# Substitutions in a minibinder against a GCN5 family acetyltransferase

The target is a GCN5 family acetyltransferase from Bacillales.

Target sequence: MQIEDVFGDFPTLETERVILRKLTMDDAEDMYEYASDSEVAKYTTWEAHNSIEDSVGFLNFLIQKYNNKQLAPWGIMLKSNQKVIGTCGYMNWIPQINRAELAYALSREFWGKGIMTEAANEILEFGFDKMKLNRIEAFCLSENAGSKALMRKIGMKHEGTLLEYIYLKGAYRDVDIRALLRRDYVKL

Starting binder: DIYKIVEELLKKFENGELTFEEAREEILKIADAKGVDFSDAYEYLKKKGNKLKYVLFYLFQFLFI

The two are predicted to dock like this:
């Protein structure tokens, strides 16, 4: 299975509260709203966006991925107001061993409301059912309690802590690795 | 210059000369060996108006809330 076989016609997904779709340039203001929040960027490898041009530039990059039939994240659009409030998707998909890495970001306004859990569960189902993944893994800074709580809720199991794995934002940072295997996945 | 080496690795990834894992691994080796802060690498690329800063994000985007 090739990446373009799945993402050549980028799939739109739907849950109770959100639509998971391609991002477009019309999403720039919505993206800037959450990506400019320093708390959203706190435990990330990127810096909070300083102007809308940072968000436009990132959207241009993602749109090129969509146009080139390459792996790219879904935008998370809230049904109630049609705003994009985050991203979620796969990176580093290795079809030969059916493994991919999950990554996401969410507007702080929507933390603790079960929205990312809802979106991530739909994306996990897509990964196991449509991409035929065997292993979905995720990394986060060990100090990111919110991300660790989400990974536990979606059934990802802790496999280890990589001590001082990356030098980031002025310090050596520990990185947690978690994974969910196909054999442990329960569609409910 | 270390940031120029990172920039060249990012170009190789974009050109298809390196896989995702190869690019991540090579950049981590250089960063570890030379003490490169990823925020500083991002700022270097940003100051040059270089869209490869988004490729750096793509390669090192960890799971976040």
């Amino acid at each position: 299975m090739q990446i373009e076989d799945v993402f050549g016609d980028f799939p739109t997904l739907e849950t109770e509260r959100v639509i998971l779709r391609k991002l477009t340039m019309d999403d720039a203001e919505d993206m800037y709203e959450y990506a400019s929040d320093s708390e959203v960027a706190k435990y990330t490898t990127w810096e909070a966006h300083n102007s809308i041009e940072d968000s436009v530039g990132f959207l241009n990059f993602l749109i090129q991925k969509y146009n080139n039939k390459q792996l790219a994240p879904w935008g998370i659009m809230l049904k109630s107001n049609q705003k994009v409030i985050g991203t979620c998707g796969y990176m580093n998909w290795i079809p030969q061993i059916n493994r991919a890495e999950l990554a996401y970001a969410l507007s702080r306004e929507f933390w603790g409301k079960g929205i990312m859990t809802e979106a991530a569960n739909e994306i996990l189902e897509f990964g196991f059912d449509k991409m035929k993944l065997n292993r979905i893994e995720a990394f986060c800074l060990s100090e990111n309690a919110g991300s660790k709580a989400l990974m536990r809720k979606i059934g990802m199991k802790h496999e280890g802590t990589l001590l001082e794995y990356i030098y980031l934002k002025g310090a050596y940072r520990d990185v947690d690795i978690r994974a969910l295997l196909r054999r442990d996945y329960v569609k409910l | 210059d270390i940031y120029k080496i990172v920039e060249e690795l990012l170009k190789k990834f974009e050109n298809g000369e390196l896989t995702f894992e190869e690019a991540r691994e090579e950049i981590l080796k250089i960063a570890d060996a030379k003490g490169v802060d990823f925020s500083d690498a991002y700022e270097y690329l940003k100051k040059k108006g270089n869209k490869l800063k988004y490729v750096l994000f793509y390669l090192f985007q960890f799971l976040f809330i």

All structures and binding effects here are computed by a model rather than measured.

## Trial 1: E21I/F60Y

Q: Binder E21 touches target I94 and forms a salt bridge with R99, while binder F60 rests on target T45. With E21I/F60Y, would predicted binding stay the same?

A: No, it would decrease, so the starting design remains the current lead. The variant has no reliable pose. Losing the salt bridge may matter, but neither substitution is tested alone.

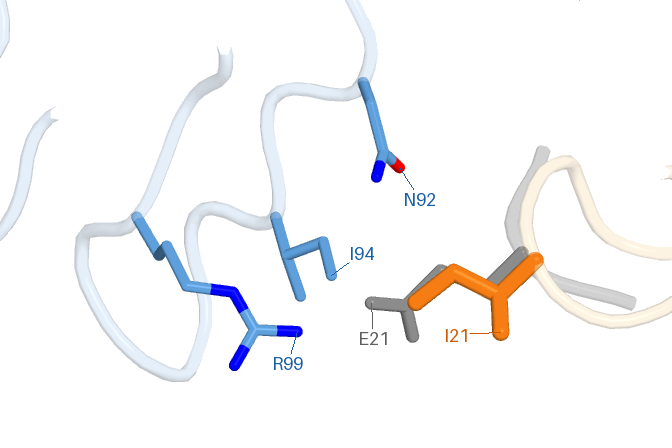
E21I, with the old side chain gray, the new one orange, and target N92, I94 and R99 blue. Here and below, any dashes link polar atoms that lie close in one sampled model; a bond that most other predictions lack is treated as absent in the text.

## Trial 2: V55L/I65L

Q: Binder V55 touches target F61, and the binder's last residue, I65, lies among target residues including Y104, W111 and S147. Is V55L/I65L predicted to bind better, worse or the same?

A: About the same, so it is not kept. L55 still meets target F61, and L65 still meets target Y104 and W111. These similar hydrophobic side chains seem interchangeable.

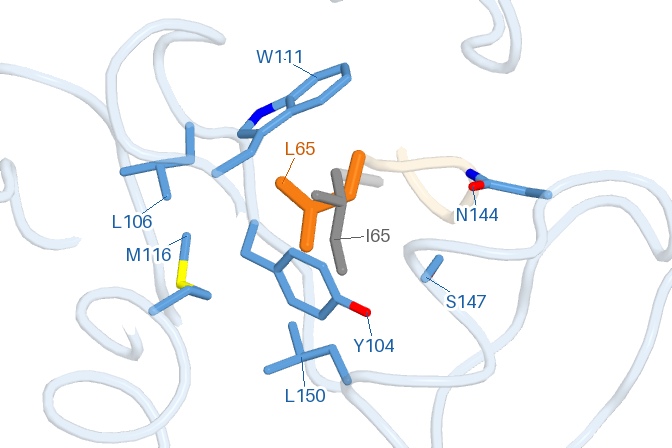
I65L near target Y104, L106, W111 and L150.

## Trial 3: Q61M

Q: Binder Q61, in helix 4, sits against target M91 and A103. Does Q61M weaken predicted binding?

A: No, it is essentially unchanged, and Q61 stays. Methionine touches the same pair, suggesting that the amide is dispensable.

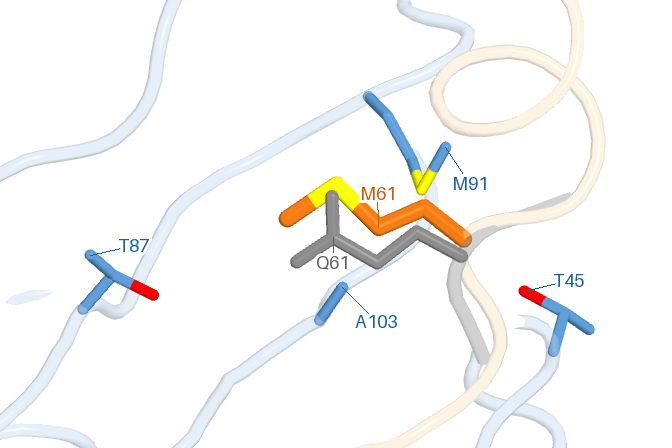
Q61M near target M91 and A103.

## Trial 4: R24K/F38I

Q: Binder R24 pairs with the charge of target E101, and binder F38 leans on target I166. Which is predicted to bind more strongly, R24K/F38I or the current lead?

A: The current lead. The variant cannot be placed with confidence. Charge and hydrophobicity are conserved, so reach or shape may matter at either position.

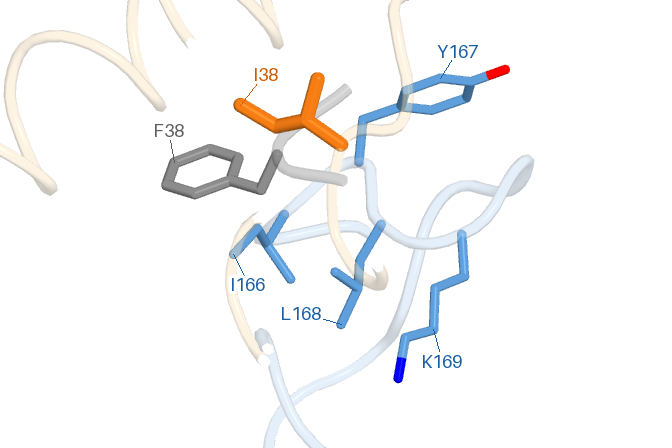
F38I, laid onto the earlier design's pose, near target I166, Y167 and L168.

## Trial 5: D32N/F57Q

Q: Binder D32, in helix 2, has no steady partner, while binder F57 lies on target T45 and W46. With D32N/F57Q, would predicted binding stay the same?

A: No, it would increase, and both substitutions carry forward. N32 hydrogen-bonds to the backbone of target Y165, and Q57 touches target W46 and F58. Unlike aspartate, asparagine can donate a side-chain hydrogen bond, which may help, though the two effects are not separated.

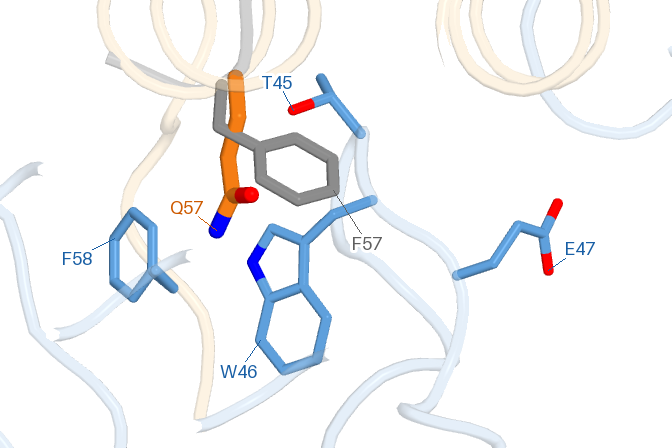
F57Q near target T45, W46 and F58.

## Trial 6: Y58W/F64A

Q: Binder Y58 touches target F61, K65 and M91, hydrogen-bonding to the M91 backbone. In the binder's tail, F64 touches target T44. Is Y58W/F64A predicted to be better, worse or the same?

A: Better, and it becomes the current lead. W58 loses that hydrogen bond but also reaches target L71 and P73, while A64 pairs its backbone with target Y104 and L106. The larger ring may cover more hydrophobic surface, and alanine may let the tail settle closer.

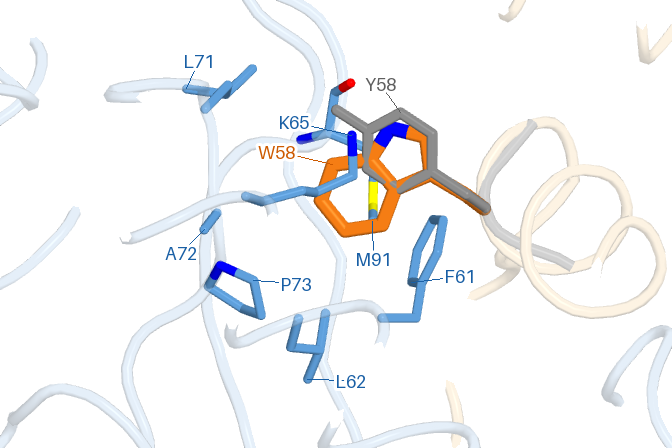
Y58W near target F61, L71, P73 and M91.

## Trial 7: Q57I

Q: Binder Q57 touches target W46 and F58. Does Q57I make a weaker predicted binder?

A: No, the two are comparable, and Q57 stays. Isoleucine retains only target W46, so the second contact appears dispensable.

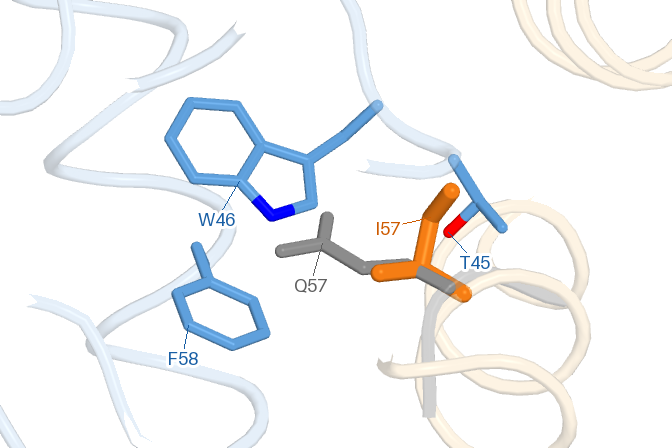
Q57I near target W46 and F58.

## Trial 8: L63V/I65V

Q: Binder L63 fills a pocket including target A103, Y104 and M151, and binder I65 reaches target W111 and L150. Which is expected to bind more strongly, L63V/I65V or the current lead?

A: Neither; they look equivalent, so the lead stands. Both valines touch less of the target, but V63 retains backbone pairing with target F139, which may matter more than filling the space.

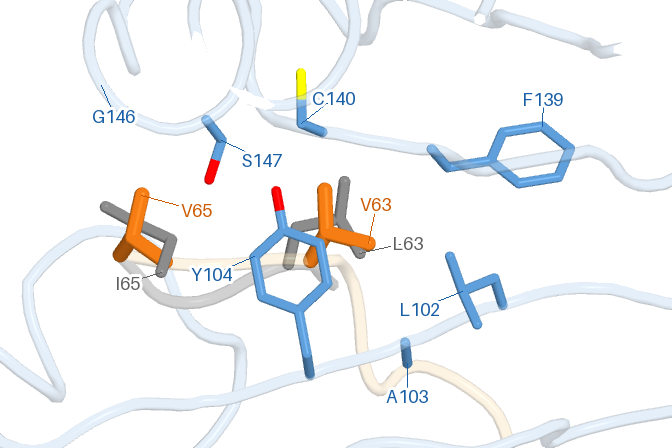
L63V/I65V near target Y104, F139 and S147.

## Trial 9: S39A

Q: Binder S39, in helix 3, touches target K169. If S39A were the only change, would predicted binding stay the same?

A: Yes, roughly, and S39 stays. Alanine preserves the contact, so the hydroxyl probably adds little.

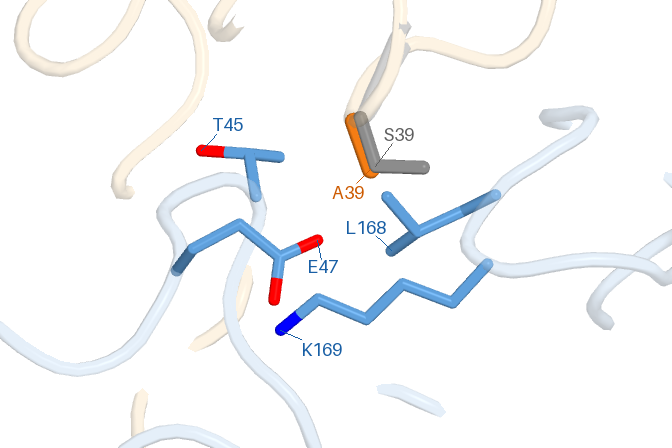
S39A near target E47 and K169.

## Trial 10: Y54E/I65T

Q: Binder Y54 covers target G57, F58 and F61, while binder I65 has target Y104, W111 and L150 among its neighbors. Is Y54E/I65T predicted to be better, worse or the same?

A: About the same, and it is set aside. E54 meets the same three residues. T65 retains target Y104 and hydrogen-bonds to the target S147 backbone. Both positions seem to tolerate polarity.

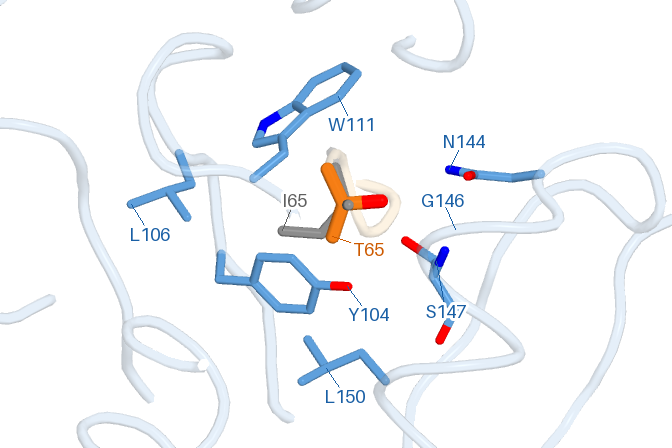
I65T near target Y104 and S147.

## Trial 11: N32I/D37Q

Q: Binder N32 hydrogen-bonds to the target backbone at Y165, as binder D37 does at target K169 and G170. Does N32I/D37Q weaken predicted binding?

A: Yes, so it is dropped. I32 touches target Y165 without the hydrogen bond, while Q37 keeps its bonds but carries no charge. Either loss could be responsible.

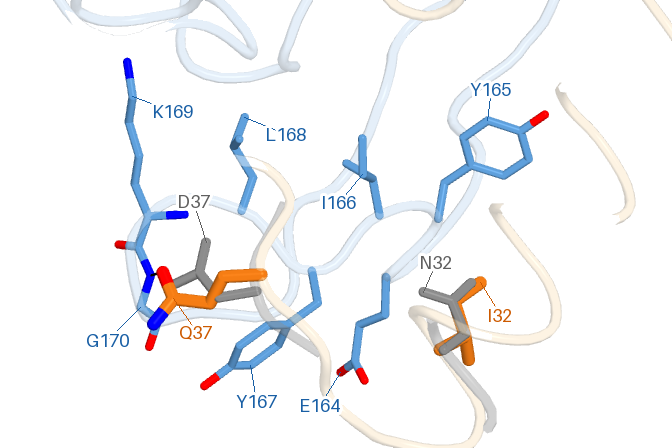
N32I/D37Q near target Y165, Y167, K169 and G170.

## Trial 12: K46R/L63M

Q: Binder K46 forms a salt bridge with target D54, and binder L63 occupies the pocket by target A103. Which is predicted to bind more strongly, K46R/L63M or the current lead?

A: Neither, so the lead is unchanged. R46 loses the bridge, while flexible M63 fits the pocket and reaches target L102. The bridge may be minor, or the effects may cancel.

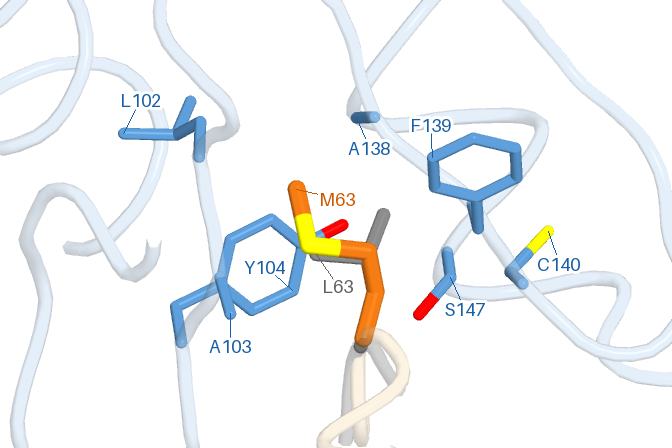
L63M near target L102, A103, Y104 and F139.

## Trial 13: S39L/I65W

Q: Binder S39 touches target K169, and binder I65 lies by target Y104 and W111. With S39L/I65W, would predicted binding stay the same?

A: Yes, approximately, and neither is kept. L39 adds target W46 and E47, while W65 gains target L106 but loses S147 and L150. Extra bulk seems to fit without helping.

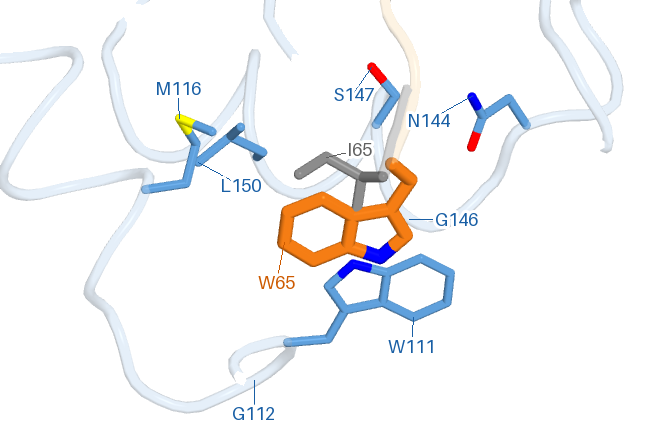
I65W near target W111, M116 and G146.

## Trial 14: F62G

Q: Binder F62, late in helix 4, nestles among target T45, F139, L141, I166 and V175. Does F62G weaken predicted binding?

A: No, it strengthens it, giving a new current lead. G62 only grazes the target, but binder N32 gains hydrogen bonds to target Y167 and Y172, and binder L63 leaves its pocket. Removing the ring, or adding glycine's flexibility, may let the binder reseat itself.

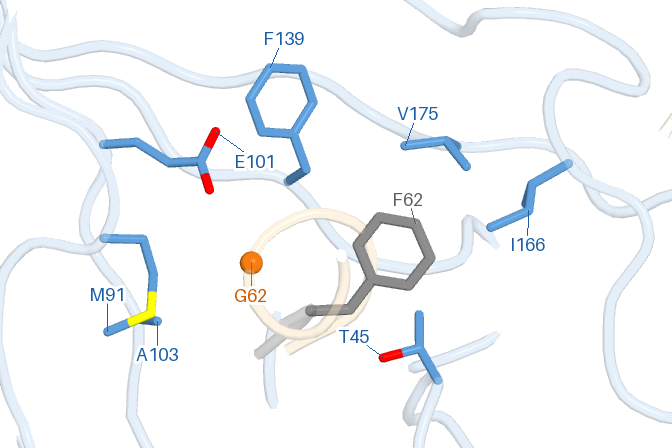
F62G near target T45, F139, I166 and V175.

## Trial 15: L63K

Q: Binder L63 now rests on target F139 and Y165. Is L63K predicted to be better, worse or the same?

A: Far worse, so L63 stays. Lysine enters the pocket by target A103 and Y104, hydrogen-bonding to the target backbone at L102 and F139, while binder N32 loses its newest bonds. Burying a charge probably costs more than the added bonds repay.

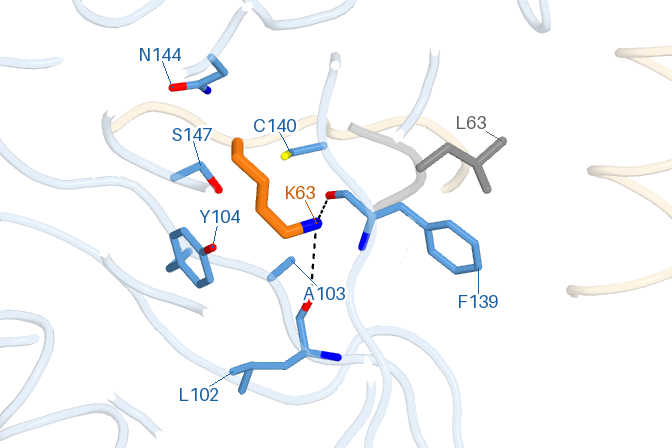
L63K, with the old binder laid onto the new pose, near target L102, Y104 and F139.

## Trial 16: N32V/F38L

Q: Binder N32 hydrogen-bonds to target Y165, Y167 and Y172, and binder F38 touches target I166. Which is expected to bind more strongly, N32V/F38L or the current lead?

A: They look equivalent, and the lead stands. V32 keeps only its backbone bond to target Y172, while L38 pairs backbones with target Y167, perhaps compensating.

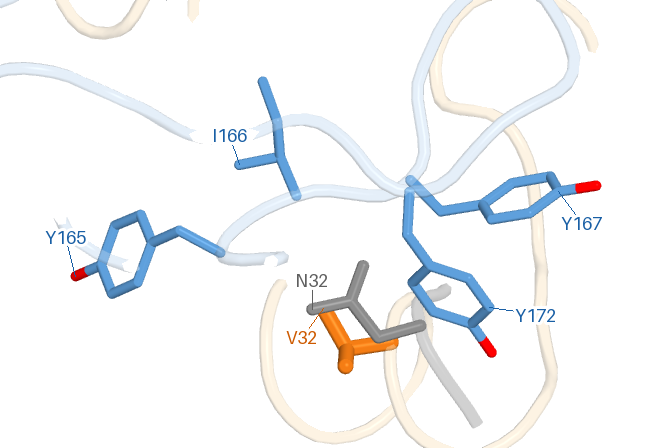
N32V near target Y165, Y167 and Y172.

## Trial 17: G35R/D37E

Q: In a binder loop, G35 brushes target Y167 and Y172. Binder D37 bonds to the target backbone at K169 and G170 but sits near the like charge of target E47. With G35R/D37E, would predicted binding stay the same?

A: No, it would increase, and both are kept. R35 lies against both tyrosines, while E37 retains the bonds and touches target Y167 and K169. Arginine's contact with aromatic rings, relief of repulsion, or both may explain the gain.

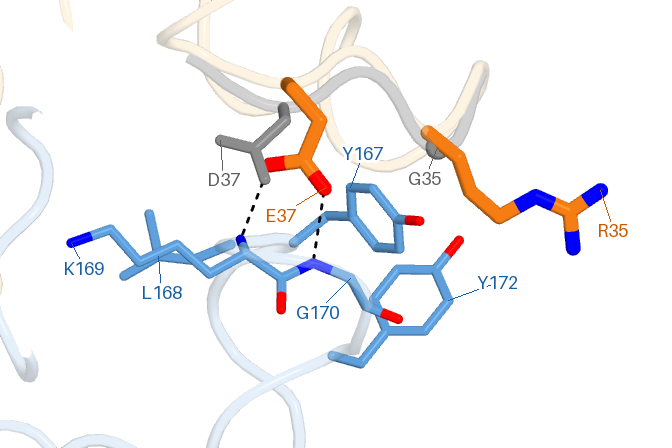
G35R/D37E near target Y167, K169, G170 and Y172.

## D32N/G35R/D37E/F57Q/Y58W/F62G/F64A together

The best design overall, predicted to bind far better than the start, is: DIYKIVEELLKKFENGELTFEEAREEILKIANAKRVEFSDAYEYLKKKGNKLKYVLQWLFQGLAI

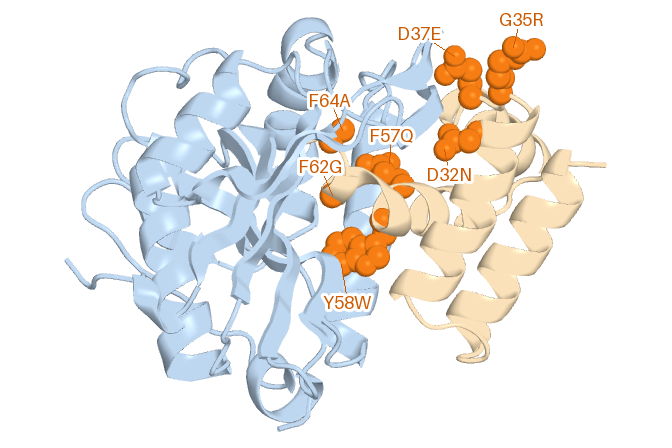
The final complex, with the target pale blue, the binder pale orange and the substituted side chains as orange spheres.

## What this target wants

Along the target's Y165–Y172 stretch, the predictions favor hydrogen bonds combined with side-chain packing: asparagine at binder 32, arginine at 35, an acid at 37 and a hydrophobic residue at 38. Against target F61, L71 and P73, they favor a large aromatic at binder 58. Small residues are favored at binder 62 and 64, and an uncharged, hydrophobic one at 63. Of the retained substitutions, only F62G is shown to help alone.

Binder positions 39, 54, 55, 57, 61 and 65 appear tolerant. The predictions argue most strongly against lysine at 63. More tentatively, since the evidence comes from paired substitutions, they favor preserving binder E21, R24, F60 and the negative charge at 37, and avoiding isoleucine at 32 and 38.